The target is a Streptomyces transcriptional regulator, possibly just one domain of it, and the binder is a 118-residue nanobody, numbered sequentially along its chain.

Target: MADNWFGYPAQKHRIHLSQAYTLLGDTTSARAEQEAALALTDAPSVMSRALLALDHAQCQHIDKDPQTAADTATTTWHQLPKGYQNGLVRTRAETLRDALTGRPRDQLTEALST

Starting nanobody: QVQLVEYGGGSVQAGGYLRLSCVASGSNPILYIMGWYRQAPGKERELVASITIFGRTNYADSVKGRFTISRDNAKNTVYLQMNSLKPEDTAVYYCAAEDFIIGGKQYWGQGTQVTVSS

This is the structural model for those sequences.
């Protein structure tokens, strides 16, 4: 066994890197990490996939496509079972809502109120 | 649920081109992994091309360099540009979608015929 105790599972690392690059506004690197997380043999949980989709929505906003960002976030929210519509998922969706203006903001505000 | 309708099939000569469209309606398809499959008479249905919600594409070896998949989220449409067509590309082409969040269920269009003659 060639494993070492300093190893870090690549799967969890990719999800953390997606958020980190998203927060830095590096949407190219963030998107690459989102794809890498999707390609892992152990499929991400529903919560992890929702968080990746919300990072994607934030990237769309940073890339100056706020209507697509709102559509992505609203669709993510509506597809989640009610028990998942809380915690970190809600916080990320609200962060995007607060950054949006106009119709995209109104759309996401409405989705989060239901 | 999402409904998928394919457009753009037809008959062309070998070396020609076609562009297929798949228009999604019902649920917003922005979080679906989208793909094109094809089935020739007497053959199994096979993946031709797919595109993730993040934009990464994948192609069957037999079509790499000739076919291009793309998506337009504003129009809820996925395209397959087919260049340098060959008789072995003759098949019914199906649009397919799979939900990225929940997963598991695939949705299918009714298919569009592509015929490439020598």
């Amino acid at each position: 066994m060639a494993d070492n105790w300093f190893g870090y599972p690549a799967q969890k690392h990719r999800i953390h890197l997606s958020q980190a690059y998203t927060l830095l506004g590096d949407t190219t690197s963030a998107r690459a990490e989102q794809e890498a997380a999707l390609a892992l043999t152990d499929a991400p949980s529903v919560m992890s996939r929702a968080l990746l989709a919300l990072d994607h929505a934030q990237c769309q906003h940073i890339d100056k496509d706020p209507q697509t960002a709102a559509d992505t976030a609203t669709t993510t929210w509506h597809q989640l079972p009610k028990g998942y519509q809380n915690g970190l998922v809600r916080t990320r969706a609200e962060t995007l809502r607060d950054a949006l203006t106009g119709r995209p903001r109104d759309q996401l505000t409405e989705a989060l109120s239901t | 649920q999402v409904q998928l309708v394919e457009y753009g099939g037809g008959s062309v000569q070998a070396g020609g081109y076609l562009r297929l469209s798949c228009v999604a309606s019902g649920s917003n398809p922005i979080l679906y992994i989208m793909g094109w499959y094809r089935q020739a008479p007497g053959k199994e249905r096979e993946l031709v091309a797919s595109i993730t919600i993040f934009g990464r594409t994948n192609y069957a070896d037999s079509v790499k360099g000739r076919f291009t998949i793309s998506r337009d989220n504003a129009k809820n449409t996925v395209y397959l540009q087919m260049n340098s067509l060959k008789p072995e590309d003759t098949a019914v082409y199906y649009c397919a979608a799979e939900d990225f969040i929940i997963g598991g269920k695939q949705y299918w269009g009714q298919g569009t015929q592509v015929t490439v003659s020598s």

All structures here are computed, and every change in binding is a prediction drawn from the modelled interface, not a measurement.

The nanobody sets all three CDRs against a largely helical surface. In CDR1, I30 lies against target D71, T72 and T75, and L31 against T75 and T76. In CDR2, T52 and the R56 backbone hydrogen-bond to target E35, the I53 backbone bonds to H56, and F54 rests on Q34, E35 and H56. In CDR3, D99 hydrogen-bonds to target Q79, while F100 and I101 lie along R49 and bond to it through their backbones.

## Design 1: I102Y

With I102Y introduced, predicted affinity rises. The CDR3 isoleucine only grazes target R49, Q79 and P81, whereas tyrosine lies against V46 and Q79 and hydrogen-bonds to the Q79 backbone. Its longer reach and polar tip probably outweigh two losses, the binder's T52 contact with target L38 and its I101 backbone bond to R49. This becomes the current lead.

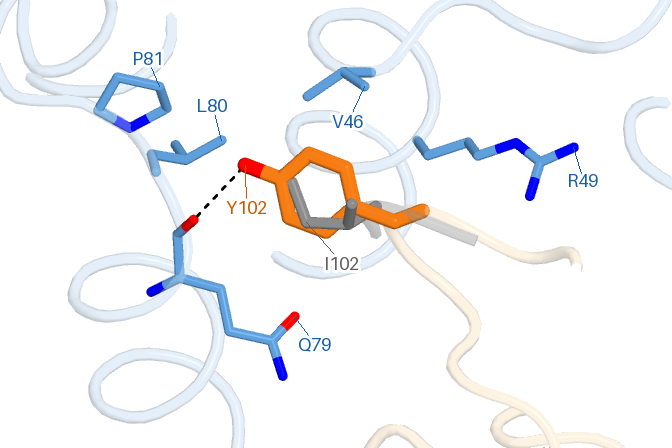
I102Y, with the old side chain in gray, the new one in orange, and target V46, R49, Q79, L80 and P81 in blue. In every panel, a dashed line is a polar contact in that particular model; only those that persist from model to model count as bonds in the text.

## Design 2: I53V and Y102H

If I53V and Y102H are made, the binder is expected to bind far worse. No reliable docking emerges. Valine shortens the residue whose backbone holds target H56, and histidine may not span V46 and Q79 as tyrosine does, but either edit could be responsible.

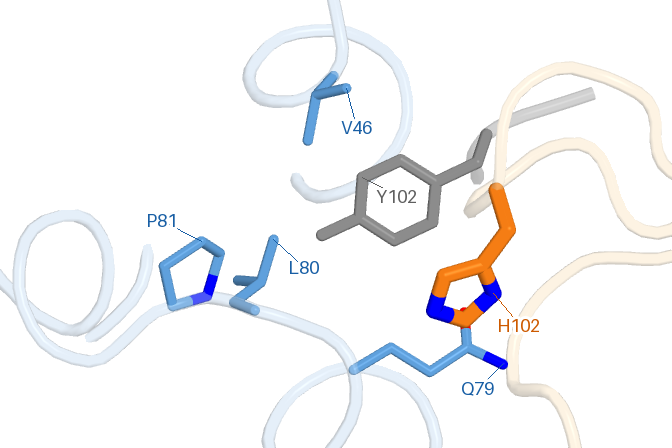
Y102H laid onto the earlier design's pose, beside target V46, Q79, L80 and P81.

## Design 3: F54H

F54H leaves predicted binding far weaker than the current lead's. Phenylalanine covers target Q34, E35 and H56, and with histidine the complex cannot be placed with confidence. Although those neighbours are polar, the site seems to want a broad, nonpolar ring.

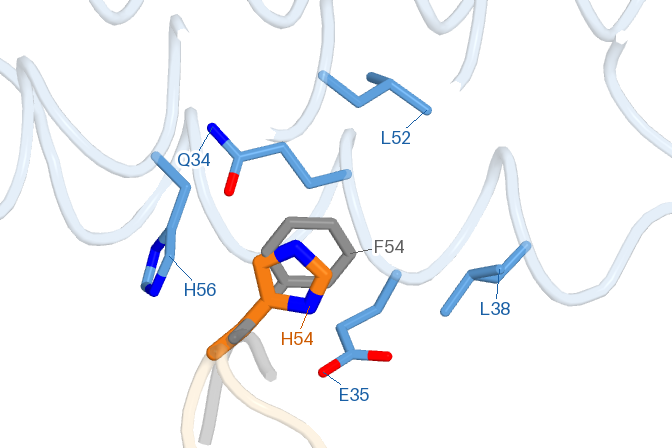
F54H laid onto the earlier design's pose, among target Q34, E35, L38, L52 and H56.

## Design 4: R56G and Y102I

After R56G and Y102I, computed affinity is about the same. Glycine gives up arginine's packing against target E35 but keeps the backbone bond, and binder T52 regains L38. Isoleucine loses tyrosine's hold on target V46 and Q79, and binder I101 leaves A50. The edits may offset each other, and neither is kept.

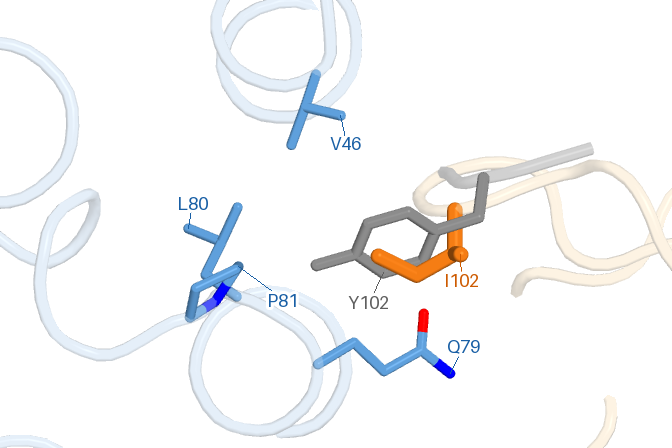
Y102I beside target V46, Q79, L80 and P81.

## Design 5: L31Y

With L31Y, the modelled binder holds the target far less tightly. Leucine sits against target T75 and T76, while the tyrosine variant finds no dependable pose. The larger ring probably has no room against this helix.

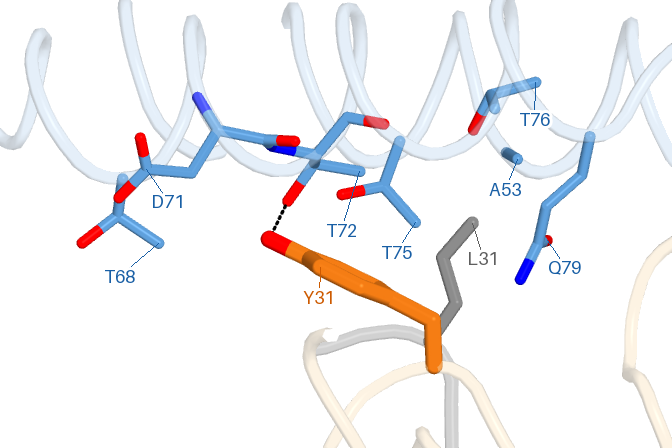
L31Y near target T72, T75, T76 and Q79.

## Design 6: D99Q

The D99Q variant is predicted to keep roughly the same affinity. In the current lead, this CDR3 aspartate only brushes target Q79, and glutamine makes no lasting contact. Little is lost or gained, and the lead stands.

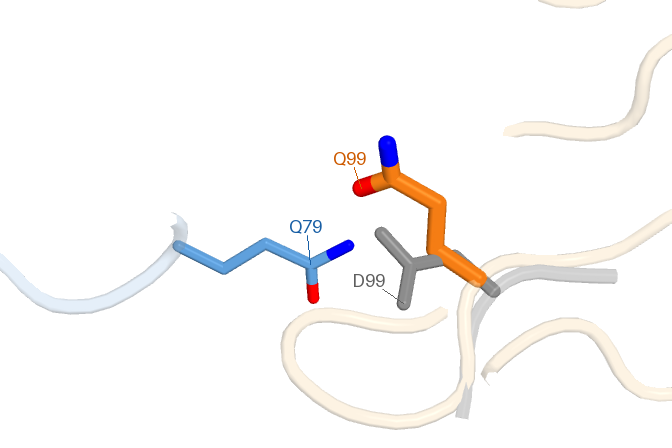
D99Q beside target Q79.

## Design 7: D99N and I101L

With D99N and I101L introduced, modelled affinity rises. Asparagine, which can both donate and accept hydrogen bonds, turns a glancing contact with target Q79 into a bond. Leucine keeps isoleucine's partners, R49, A50 and Q79, while binder T52 regains target L38 and F100 reaches A53. CDR3 may be seating better, though the credit cannot be divided. Both edits join the current lead.

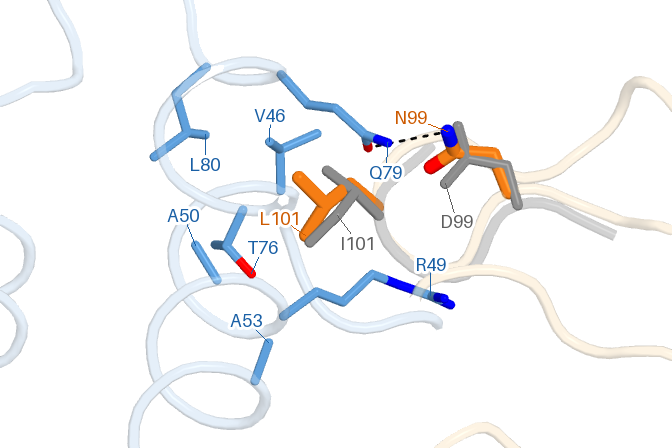
I101L and D99N, with target residues including R49, A50, A53 and Q79.

## Design 8: I30T

If I30T is made, the binder is predicted to bind worse. Isoleucine spans target D71, T72 and T75, but threonine reaches only T72, to which it hydrogen-bonds. New contacts form elsewhere, from binder N28, I53 and N73 to target D71, H56 and T68 respectively, yet apparently they cannot replace that nonpolar coverage.

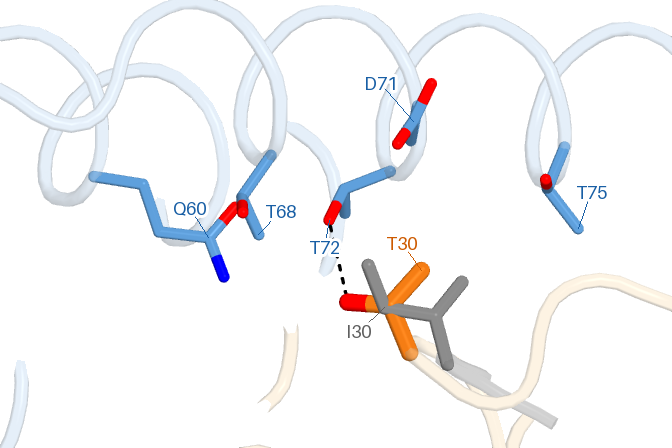
I30T near target T68, D71, T72 and T75.

## Design 9: I53D and F100L

I53D with F100L sends predicted binding far below the current lead's. The model cannot settle on a complex. Aspartate puts a charge on the residue that bonds to target H56, and leucine removes the ring lying against L38, R49 and A53. Either could be costly.

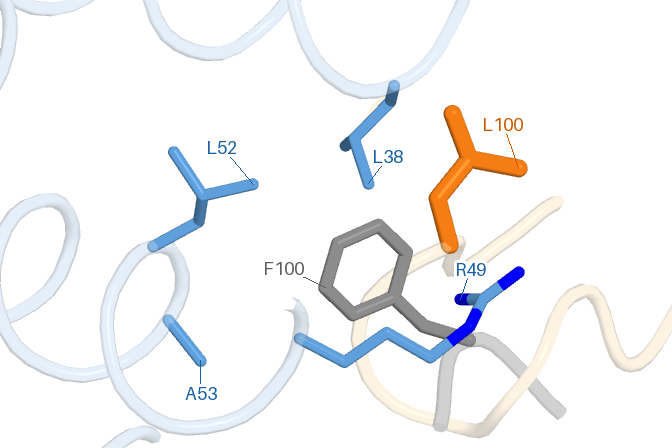
F100L among target L38, R49, L52 and A53.

## Design 10: I30M and F100L

After I30M and F100L, expected affinity is much lower. Again there is no trustworthy pose. The shared F100L casts suspicion on losing the ring beside target R49, but it is never tried alone, and flexible methionine may also fit D71, T72 and T75 less well than branched isoleucine.

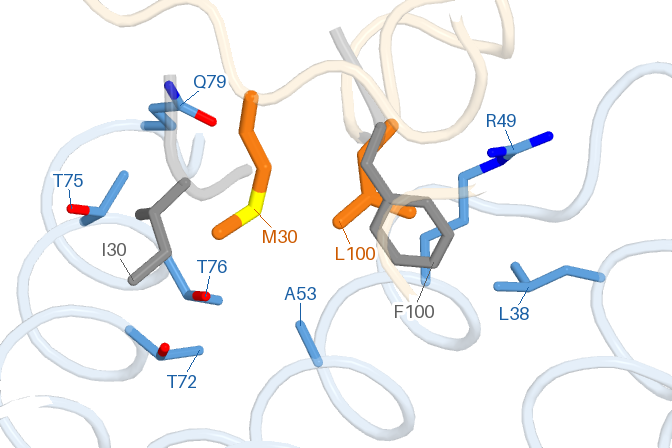
F100L and I30M, with target residues including L38, R49, A53, T72 and T75.

## Design 11: G55D and Y102E

With G55D and Y102E, the binder appears in the model to bind less tightly. Neither acid keeps a target contact, so tyrosine's grip on V46 and Q79 is gone, and D55 may be repelled by target E35. Binder L101 gains target T76, but T52 loses L38, F100 loses A53, and the R56 backbone bond to E35 breaks.

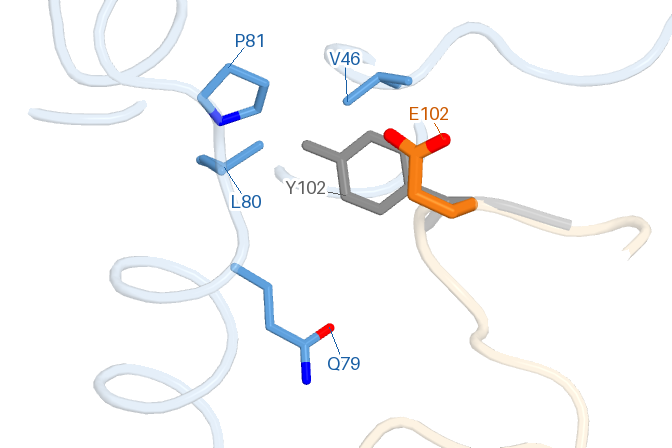
Y102E beside target V46, Q79, L80 and P81.

## Design 12: I53W

The I53W variant is predicted to lose much of its affinity. Tryptophan leans on target H56 in place of the backbone bond. Although binder Y32 picks up target L38, I30 loses D71 and T72, and L31 loses T75. The bulky ring seems to lever CDR1 off its helix.

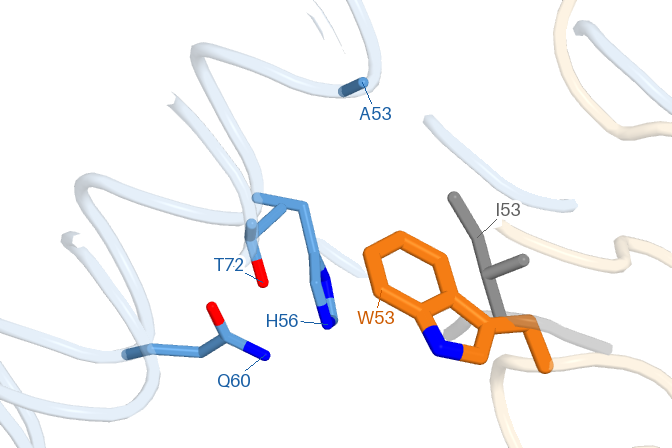
I53W near target A53, H56, Q60 and T72.

## Design 13: L101I and Y102I

With L101I and Y102I introduced, computed affinity falls sharply. Position 101 keeps target R49 but loses A50 and Q79, while 102 leaves V46 and merely skims R49 and Q79. Isoleucine at 101 reaches A50 when tyrosine is next door, so the two positions probably support each other.

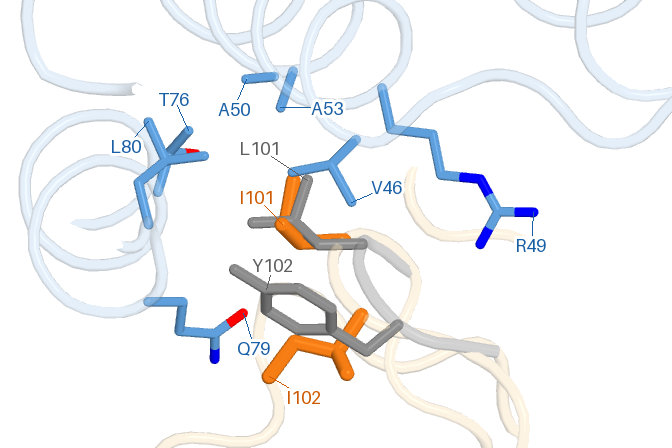
L101I and Y102I, with target residues including V46, R49, A50 and Q79.

## Design 14: N99D and Y102I

If N99D and Y102I are made, the binder is expected to bind far worse. No convincing pose remains. Both replaced residues hydrogen-bond to target Q79, which may explain a loss. Its size is harder to explain, since the starting design docks with both D99 and I102.

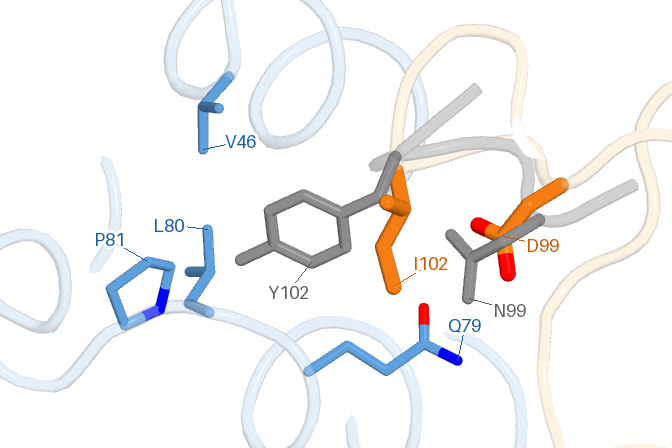
Y102I and N99D, with target V46, Q79, L80 and P81.

## Design 15: R56G and F100Y

R56G with F100Y improves predicted binding over the current lead. Glycine again keeps the backbone bond to target E35. Tyrosine gives up A53 but retains phenylalanine's contacts with L38 and R49, and adds a hydrogen bond to the R49 backbone, presumably through its hydroxyl. That bond is a plausible source of the gain, though glycine may contribute. Both edits are carried forward.

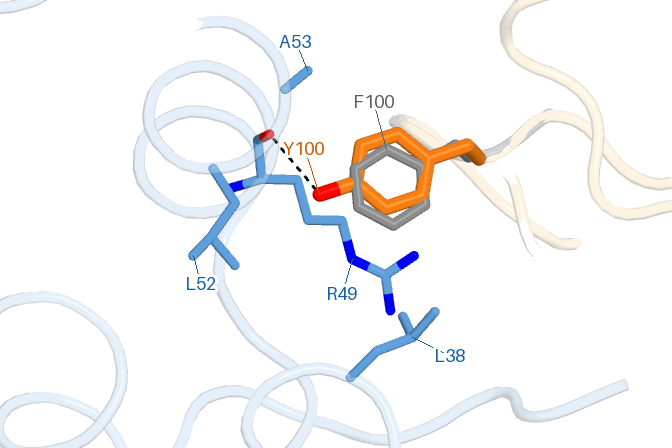
F100Y among target L38, R49, L52 and A53.

## Design 16: G104N

After G104N, predicted affinity is essentially unchanged. Neither residue at this CDR3 position stays in contact with the target, so the added amide seems to have nothing to work with. The current lead keeps glycine.

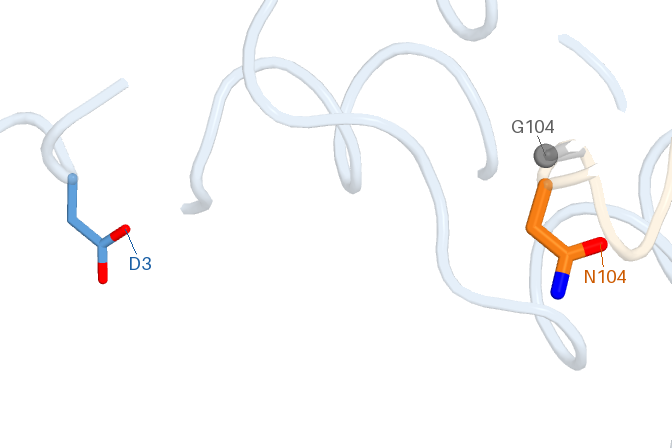
G104N, with target D3.

## Design 17: I53L and Y100F

With I53L and Y100F, the modelled binder holds less tightly. Leucine preserves the backbone bond to target H56. Phenylalanine gains L52, and binder I33 reaches L38, but the bond to the R49 backbone disappears. This fits a useful role for the hydroxyl, without clearing I53L.

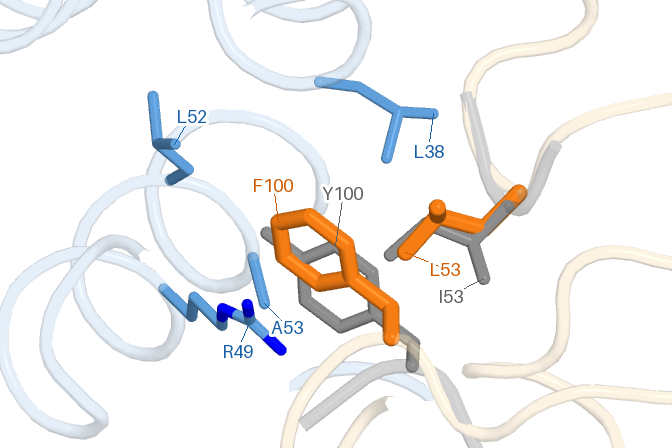
Y100F and I53L, with target L38, R49, L52 and A53.

## Design 18: I30K and A96F

The I30K and A96F variant is expected to lose a great deal of affinity. It cannot be docked with confidence. Lysine might pair with target D71, but sacrifices isoleucine's compact fit against T72 and T75. A96 has no steady contact with the target, so a ring there may instead disturb the base of CDR3.

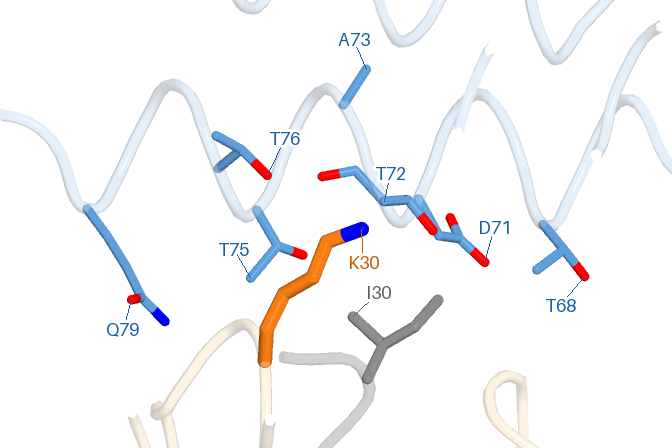
I30K laid onto the earlier design's pose, near target D71, T72 and T75.

## The overall best and what the target wants

Design 15 is the best, carrying R56G, D99N, F100Y, I101L and I102Y. Its interface is confidently modelled, and it is predicted to bind far better than the start.

Final nanobody: QVQLVEYGGGSVQAGGYLRLSCVASGSNPILYIMGWYRQAPGKERELVASITIFGGTNYADSVKGRFTISRDNAKNTVYLQMNSLKPEDTAVYYCAAENYLYGGKQYWGQGTQVTVSS

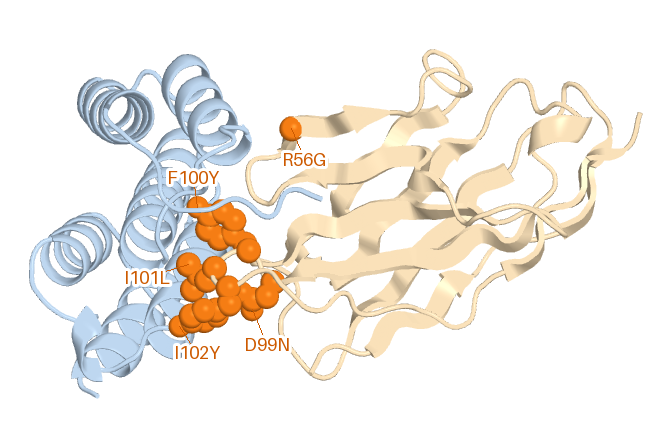
The final complex, with the target pale blue, the binder pale orange and the changed side chains as orange spheres.

The predictions favor a CDR3 that combines packing with neutral hydrogen bonds. That means tyrosine at 100 against target L38 and R49, leucine at 101 against R49, A50 and Q79, and tyrosine at 102 across V46 and Q79, with each tyrosine bonding to target backbone. Asparagine at 99 adds a bond to Q79.

In CDR1, they favor mid-sized aliphatic side chains, I30 and L31, against the target helix from D71 to T76. In CDR2, they favor keeping T52 on target E35, isoleucine at 53 beside H56, and a nonpolar ring at 54, which in the final complex also reaches L38 and L52. Position 56 holds E35 through its backbone, so glycine suffices.

The edits to avoid on their own evidence are bulky aromatics at binder positions 31 and 53, threonine at 30 and histidine at 54. Paired edits also caution against removing the rings at 100 and 102, or adding charge at 30, 53, 55 or 102.